# Fitting a minibinder to a Roseobacteraceae transcriptional regulator

The site on this Roseobacteraceae transcriptional regulatory protein poses a problem of mixed chemistry. Aliphatic and aromatic side chains spread across helices and strands, interspersed with arginines, so a binder must cover an oily surface while accommodating charged and polar groups. All structures and binding outcomes described here come from computation, not measurement.

Target, possibly a single domain of the protein: MRTVAEVDEDVVGRKLFPASIGIFAARDYLDRMLPKAGPKGQGLQWIGYGPVTQLLERVRNSPYPEARIRHSIPDPEMHMHLARAGAGMAILPGWAADVFPELQRVPGTTLDESRSIWVLLHSDLRRVRRVRVFVDYLCAALLERRAAFIGT

Starting minibinder, 69 residues: HYDLAEELAKGQIAQAIKDNKSSSLSNIEVILSIFADLYDEDDEESKEKTLEIAIRAIKKIMFEYIYSN

Predicted structure:
Amino acid sequence: MRTVAEVDEDVVGRKLFPASIGIFAARDYLDRMLPKAGPKGQGLQWIGYGPVTQLLERVRNSPYPEARIRHSIPDPEMHMHLARAGAGMAILPGWAADVFPELQRVPGTTLDESRSIWVLLHSDLRRVRRVRVFVDYLCAALLERRAAFIGT
Amino acid sequence: HYDLAEELAKGQIAQAIKDNKSSSLSNIEVILSIFADLYDEDDEESKEKTLEIAIRAIKKIMFEYIYSN
């Protein structure tokens, strides 16, 4: 018999909640810029990592597909800092505006809840009482707090 | 060490965000075993610290993998 850490390749997942993604900007930015924007977002700016396909798809499918991508910044935490400073619209975790009061979800946009957070556990580890008790506690406690991860 | 457990938990959760199917996490058992060894169900401080680490790891991963496939 192998150790708990080396058992079978079978993995069992517990689905927790959506790993939500939203489009956010500073309220001050929106107050200044949204009234002046064209009908497809002309005059607004996207903060993001310009070369990645996922950014381009989200921009295209948004209400603001003609707002320019002004920055190519690999660090997603920098996107949040720039959005809080009023530099434009950023794609951030769904909880962003709940944590940072300067931010709000950009009007006309919704949270993308298509991806989920999972806790993965090898099937043989589920039979180890210490691991089972830990995972059961962790999952229950995280599920009780799901709203803090999803946001609004 | 809690710092090590947090880094290992991030690796585990990052795989799960990709697409609801993880195709190649051959070391997941090591990560969960480390967390289980740190957890003490009779010690409220241990339970609170473990939960706090997990919350921070999940929020960090939601950040870092916004642009992942």
């Amino acid at each position: 018999m192998r150790t708990v850490a080396e058992v079978d390749e079978d993995v069992v997942g517990r689905k927790l909640f959506p790993a939500s993604i939203g489009i956010f900007a500073a309220r001050d930015y929106l107050d200044r810029m949204l009234p002046k924007a064209g009908p497809k977002g002309q005059g607004l700016q996207w903060i993001g990592y310009g070369p990645v396909t996922q950014l381009l798809e989200r921009v295209r499918n948004s209400p603001y597909p003609e707002a320019r991508i002004r920055h190519s910044i690999p660090d997603p935490e920098m996107h949040m800092h720039l959005a809080r400073a009023g530099a434009g619209m950023a794609i951030l975790p769904g909880w962003a505006a709940d944590v940072f009061p300067e931010l709000q979800r950009v009007p006309g946009t919704t949270l993308d809840e298509s991806r989920s957070i999972w806790v993965l556990l090898h099937s043989d580890l589920r039979r180890v009482r210490r691991v089972r008790v830990f995972v059961d506690y962790l999952c229950a406690a995280l599920l009780e707090r799901r709203a803090a991860f999803i946001g609004t | 060490h809690y710092d090590l457990a947090e880094e290992l938990a991030k690796g585990q959760i990052a795989q799960a965000i990709k697409d609801n199917k993880s195709s190649s996490l051959s070391n997941i058992e090591v990560i969960l075993s480390i967390f289980a060894d740190l957890y003490d169900e009779d010690d409220e401080e241990s339970k609170e610290k473990t939960l706090e680490i997990a919350i921070r790891a999940i929020k960090k991963i939601m950040f870092e993998y916004i642009y992942s496939n």

Each round edits the current lead, initially this starting design, and is compared with it.

## Round 1

The first edits are Glu7Ala, Leu51Pro and Phe63Leu. Binder Glu7 has no stable target contact, Leu51 rests on target Ala141 and Leu142, and Phe63 covers target Pro76, Glu77, Met80, Pro93 and Trp95.

In this variant, the predicted hold on the target is weaker. The binder shifts, Pro51 loses target Leu142, and Leu63 loses Glu77 and Trp95. Proline may distort the binder's third helix, while leucine covers less surface than a ring.

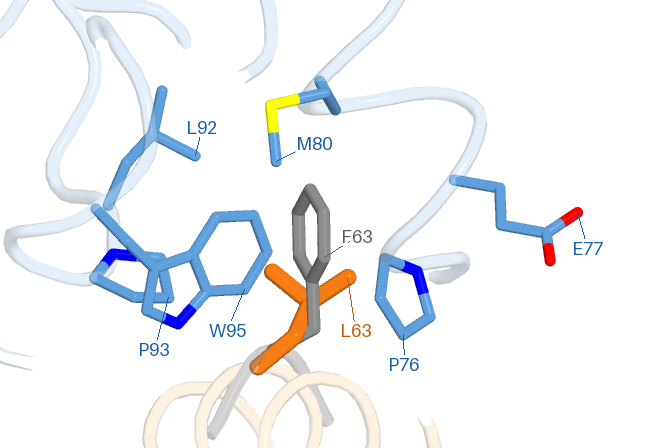
Phe63Leu near target Pro76, Met80, Pro93 and Trp95, with the old side chain gray, the new one orange and target residues blue. In every panel, a dashed line is a polar contact in that particular model; a bond that most other predictions lack is treated as absent in the text.

## Round 2

This round combines Ile28Val, Val30Met, Asp37Trp and Asn69Gln. Ile28 touches target Leu120, Val30 has no steady partner, Asp37 forms a salt bridge with target Arg130, and Asn69 hydrogen-bonds to target Gln54.

The predicted consequence is preserved binding, and the current lead stays. In a shifted pose, Val28 only grazes target Met1, while Trp37 and Gln69 lie against their predecessors' partners. The salt bridge appears replaceable, although gains may mask losses.

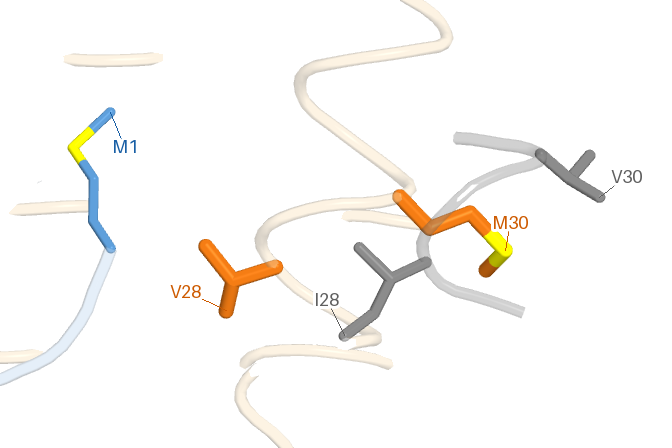
Ile28Val and Val30Met with target Met1, the old binder superposed on the new pose.

## Round 3

The edits are Lys18Ile and Tyr39Phe. Lys18 brushes target Arg115, and Tyr39 lies on target Val133, Phe134 and Tyr137.

If both are made, binding is likely to be better, and this variant becomes the current lead. Phe39 keeps the same partners, Ile18 meets target Ile117, and binder Ile17 gains a backbone hydrogen bond with target Trp118. Replacing a lysine near an arginine with strand-favoring isoleucine plausibly helps the strands pair, though neither edit is tested alone.

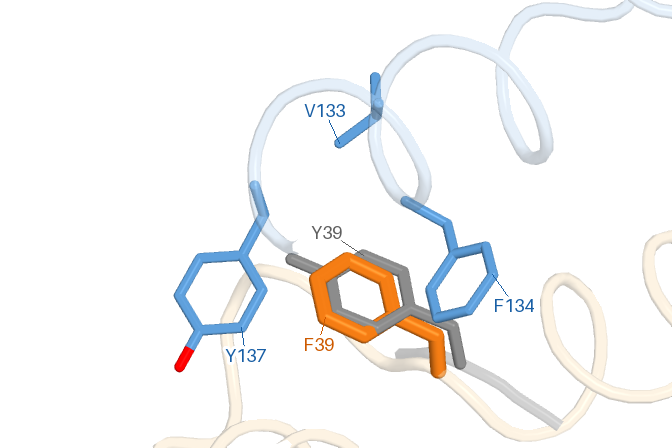
Tyr39Phe beside target Val133, Phe134 and Tyr137.

## Round 4

Leu32Phe, Phe39Val, Thr50Tyr and Phe63Leu come together. Leu32 skims target Leu120, Leu121 and Phe134, and Thr50 touches Phe134. Binder Phe39 and Phe63 occupy the patches already described.

Binding after these edits is predicted to be weaker. Phe32 settles on target Phe134 and Leu138, but Tyr50 finds no partner, Val39 retains only Phe134, and Leu63 loses Met80 and Trp95. Shrinking the two rings probably costs more than the new packing repays.

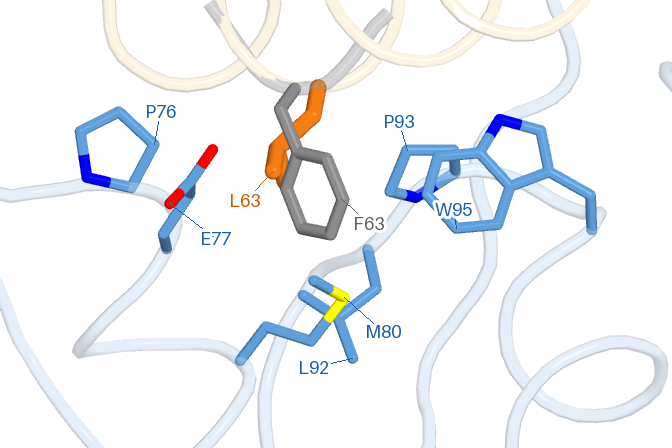
Phe63Leu among target Pro76, Glu77, Met80, Pro93 and Trp95.

## Round 5

The edits are Ile18Val, Lys47Asn, Tyr67Ile and Asn69Lys. Ile18, Lys47 and Asn69 touch target Ile117, Tyr137 and, lightly, Arg115, respectively. Tyr67 contacts target Tyr49, Val52 and Leu55 and hydrogen-bonds to His79.

With these in place, the binder is expected to underperform the current lead. The pose moves and Asn47 keeps its partner, but Val18 disengages, Ile67 cannot bond to target His79, and Lys69 brings positive charge near target Arg115. Any of these last three changes could contribute.

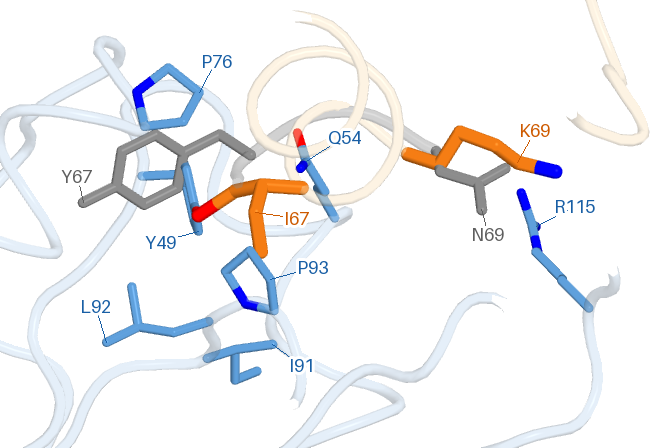
Tyr67Ile and Asn69Lys near target Tyr49, Pro76 and Arg115, the old binder superposed on the new pose.

## Round 6

This round introduces Leu32Gln, Ile58Thr, Lys59Ala and Ser68Ala. Leu32 is only lightly engaged, Ile58 contacts target Ile117, Leu142 and Phe149, Lys59 lies along target Trp95 and Phe149, and Ser68 makes backbone hydrogen bonds to target Gln54 and Arg115.

This variant's modelled hold is weaker. Gln32 bonds to the target backbone at Leu120 and His122, but Thr58 loses Ile117 and Leu142, Ala59 loses Phe149, and Ala68 loses Gln54. The new polar bonds apparently do not offset reduced hydrophobic coverage.

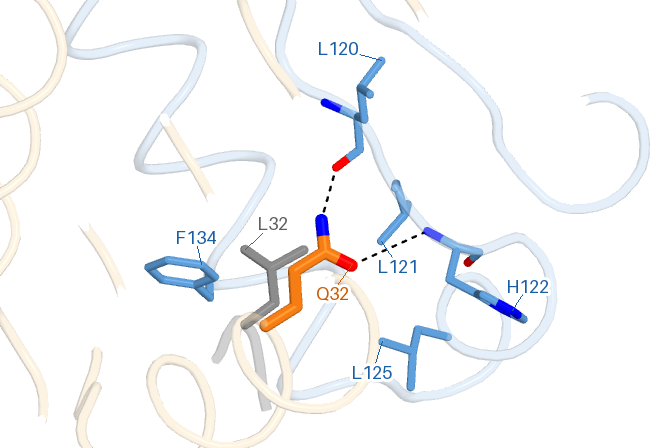
Leu32Gln near target Leu120, Leu121, His122 and Leu125.

## Round 7

The edits are Ala14Val, Asn20Asp, Leu25Arg and Ile66Val. Ala14 and Asn20 lack steady partners, Leu25 touches target Val11, and Ile66 sits on target Ile91, Leu92 and Pro93.

The computed consequence is strengthened binding, making this the current lead. As the binder repositions, Val66 adds target Ile21, Asp20 reaches Arg115, Val14 grazes the surface around Leu120, and Arg25 makes no lasting contact. A closer fit at 66 and an acid beside an arginine are both plausible contributors.

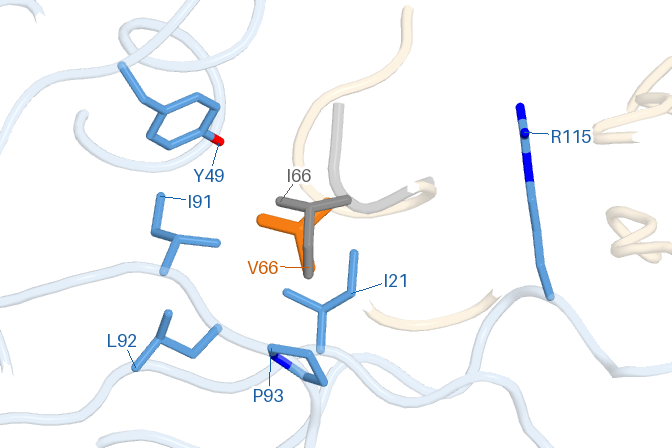
Ile66Val among target Ile21, Ile91, Leu92 and Pro93.

## Round 8

Asp19Glu, Phe39Asn, Leu51Gly and Val66Tyr are combined. Asp19 pairs with the backbone of target Ser116, and Leu51 touches target Ala141, Leu142 and Arg145. Phe39 and Val66 fill their hydrophobic sites.

If these edits are made, binding is likely to be far poorer. No reliable pose emerges, so new contacts cannot be assigned. Asn39 and Gly51 remove nonpolar surface, glycine destabilizes helices, and Tyr66 may be too large for its pocket.

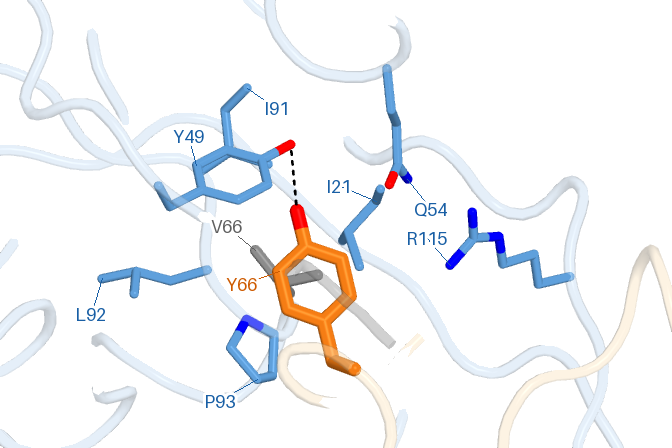
Val66Tyr with target Ile21, Ile91, Leu92 and Pro93.

## Round 9

The edits are Ser23Ile, at a loop position without steady target contact, and Leu51Met, at the residue touching target Ala141, Leu142 and Arg145.

Predicted binding after this pair is weaker. Ile23 remains unengaged, while Met51 exchanges target Arg145 for Tyr137 and Leu138. The contacts do not explain the decline, although a flexible methionine or an exposed isoleucine could carry a cost.

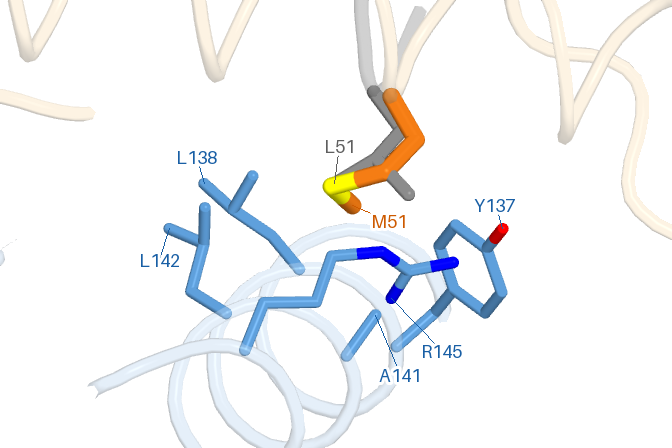
Leu51Met against target Tyr137, Leu138, Ala141 and Leu142.

## Round 10

Leu4Trp and Ser26Tyr place aromatic rings at two binder positions with no stable target contact.

With both in place, the binder is predicted to fall below the current lead. Neither ring finds a partner, and in the altered pose binder Tyr65 and Val66 lose target Ile21. The added bulk may act indirectly, through the binder's own packing.

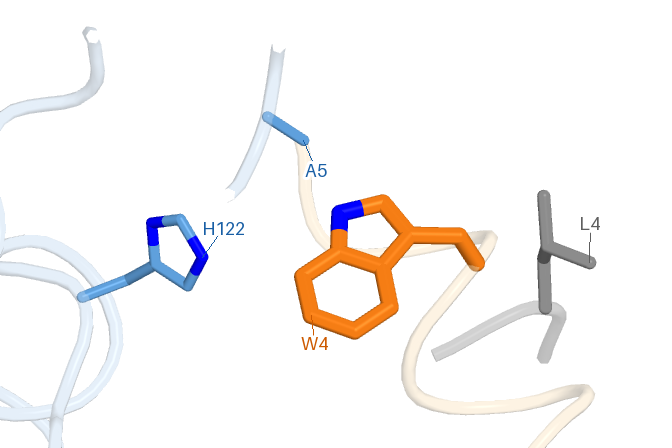
Leu4Trp near target Ala5 and His122, the old binder superposed on the new pose.

## Round 11

The edits are Leu4Phe and Asp20Ser. Leu4 has no steady partner, whereas Asp20 lies against target Arg115.

In this variant, the computed hold is weaker. Neither new residue engages the target, and the pose again shifts away from target Ile21. Losing the acid may matter, but the resemblance to round 10 also implicates a ring at position 4.

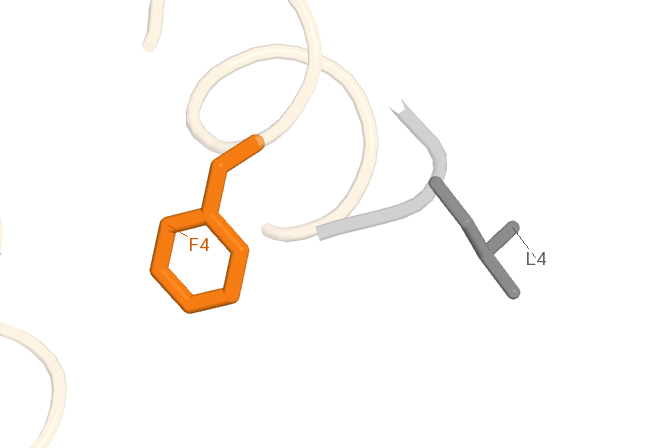
Leu4Phe, with the old binder superposed on the new pose and no target residue close enough to draw.

## Round 12

This round makes Gln15Leu, Arg25Leu and Ile55Asp. Gln15 pairs with the backbone of target Leu120, Arg25 is unengaged, and Ile55 touches target Phe149.

The predicted consequence is stronger binding, and the variant becomes the current lead. Leu15 barely meets the target, Leu25 pairs with the backbone of target Arg2, and Asp55 still touches Phe149. The binder's first strand slips by one residue, so that Val14, Ala16 and Ile18 pair with target Leu120, Trp118 and Ser116. Binder Leu4 and Leu8 now reach target Leu120 and Leu121, respectively. This rearrangement probably matters more than any single new side-chain contact.

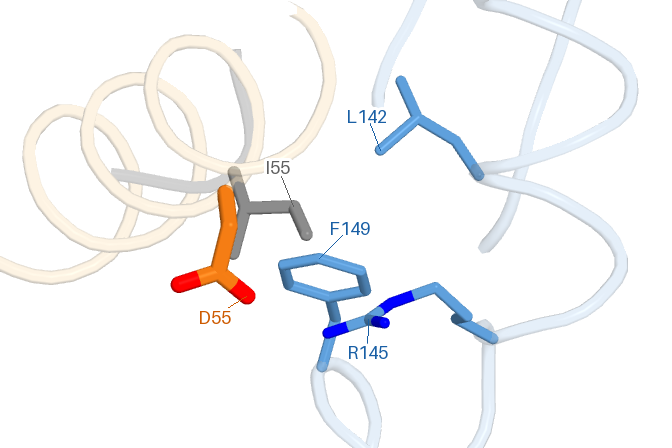
Ile55Asp near target Leu142, Arg145 and Phe149.

## Round 13

Ser23Ile and Leu51Met return on the new background. Ser23 now brushes target Thr3 and Val4, while Leu51 retains its earlier partners.

If the pair is introduced, binding is likely to be poorer. Ile23 meets target Val4, but Met51 again loses Arg145, and binder Asp20 leaves target Arg115. The repeat argues against the combination without separating its two edits.

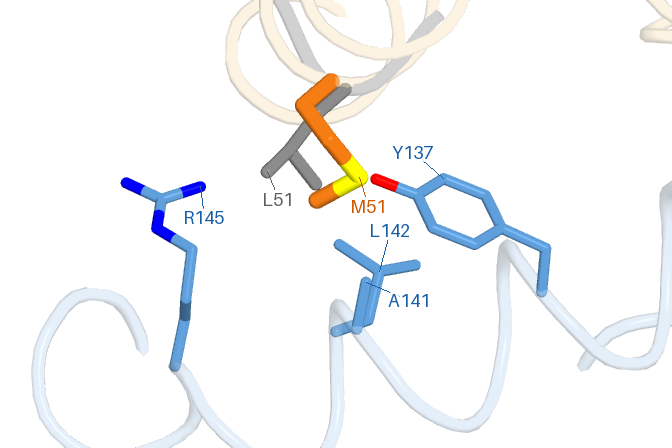
Leu51Met beside target Tyr137, Ala141, Leu142 and Arg145.

## Round 14

The edits are Gly11Leu, Ser26Tyr, Lys47Ile and Ile58Met. Gly11 grazes target Leu125, Ser26 hydrogen-bonds to target Arg115, Lys47 touches target Tyr137, and Ile58 contacts target Phe17, Ile117, Leu142 and Phe149.

Binding after these edits is modelled as weaker. Every replacement keeps its partners, so local contacts offer no explanation. Elsewhere, binder Ile17 and Asp20 lose packing against target Arg115, perhaps displaced by the bulkier Tyr26.

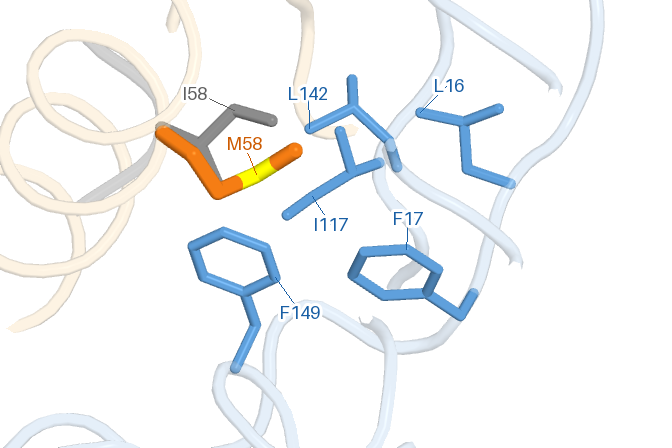
Ile58Met among target Phe17, Ile117, Leu142 and Phe149.

## Round 15

Ala5Met, Leu8Met, Gly11Asn and Ile17Pro are combined. Ala5 and Gly11 lightly touch target Val7 and Leu125, respectively. Leu8 contacts target Val11 and Leu121, and Ile17 contacts target Ala19, Arg115 and Ile117.

With these in place, the binder is predicted to fall far below the current lead. None of the new residues holds a target contact. Proline is the likeliest cause, since it lacks an amide hydrogen and tends to break strands.

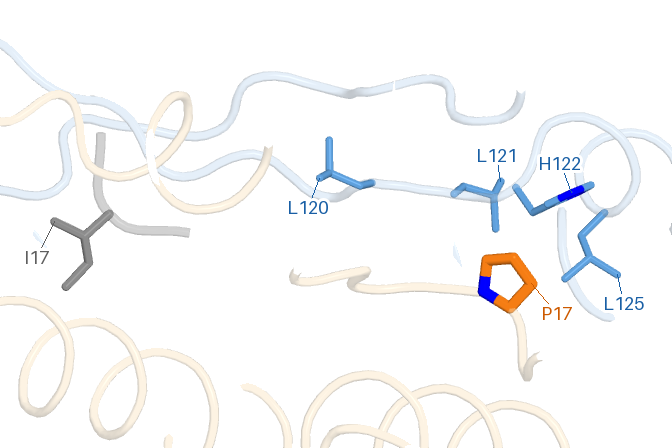
Ile17Pro near target Leu120, Leu121, His122 and Leu125, the old binder superposed on the new pose.

## Round 16

The edits are Ala5Ile, Ala16Leu and Leu25Gln. Ala5 brushes target Val7, Ala16 touches target Leu120 and pairs with the Trp118 backbone, and Leu25 pairs with the backbone of target Arg2.

This variant's predicted hold is weaker. The pose shifts, Ile5 and Gln25 make no steady contact, and Leu16 meets target Val119 without the backbone bond. A larger residue at 16 may not fit this strand alignment.

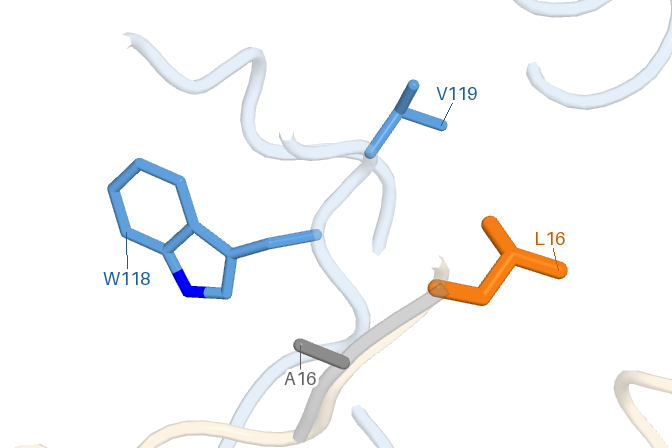
Ala16Leu by target Trp118 and Val119, the old binder superposed on the new pose.

## Round 17

This round makes Glu41Lys, Ala54Leu and Ile61Asp. Glu41 forms a salt bridge with target Arg129 and touches Val133, Ala54 rests on target Leu142, and Ile61 on target Ile117.

The predicted consequence is greatly weakened binding. The binder moves, Lys41 and Asp61 lose their partners, and Leu54 only skims target Leu138 and Leu142. Charge reversal, crowding and an acid facing a hydrophobic residue could all contribute.

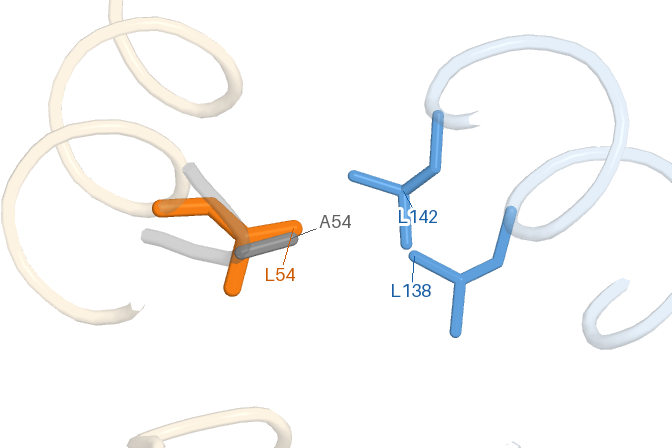
Ala54Leu next to target Leu138 and Leu142.

## What the target asks of a binder

The best design comes from round 12 and is predicted to bind far better than the start, with a confidently modelled interface. It carries Ala14Val, Gln15Leu, Lys18Ile, Asn20Asp, Tyr39Phe, Ile55Asp and Ile66Val, with position 25 restored to leucine.

Final sequence: HYDLAEELAKGQIVLAIIDDKSSSLSNIEVILSIFADLFDEDDEESKEKTLEIADRAIKKIMFEYVYSN

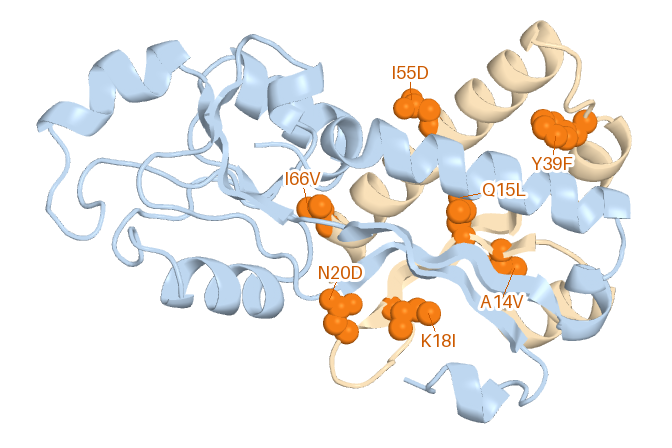
The final complex, with the target pale blue, the binder pale orange and side chains that differ from the start as orange spheres.

Because edits came in groups, preferences at single positions remain inferences. The predictions favor a binder strand paired with target Ser116, Trp118 and Leu120, with a small residue at binder position 16 and isoleucines at 17 and 18. Beside it, binder Leu4 and Leu8 supply aliphatic cover for target Leu120 and Leu121.

Along the binder's third helix, they favor Leu51, a small Ala54, Ile58 and Ile61 over the surface formed by target Ile117, Ala141, Leu142 and Phe149, and a compact Val66 against target Ile21 and Ile91. Rings suit the broader patches, with binder Phe39 on target Val133, Phe134 and Tyr137, and Phe63 on target Met80, Pro93 and Trp95. Binder Tyr67 adds a hydrogen bond to target His79, while acids at 19, 20 and 41 complement target Arg115, Lys15 and Arg129, respectively.

The predictions disfavor proline or glycine within the contacting strand and helix, smaller or polar replacements at 39, 58, 61 and 63, added bulk at 4, 16, 26, 54 and 66, and lysines facing the target's arginines.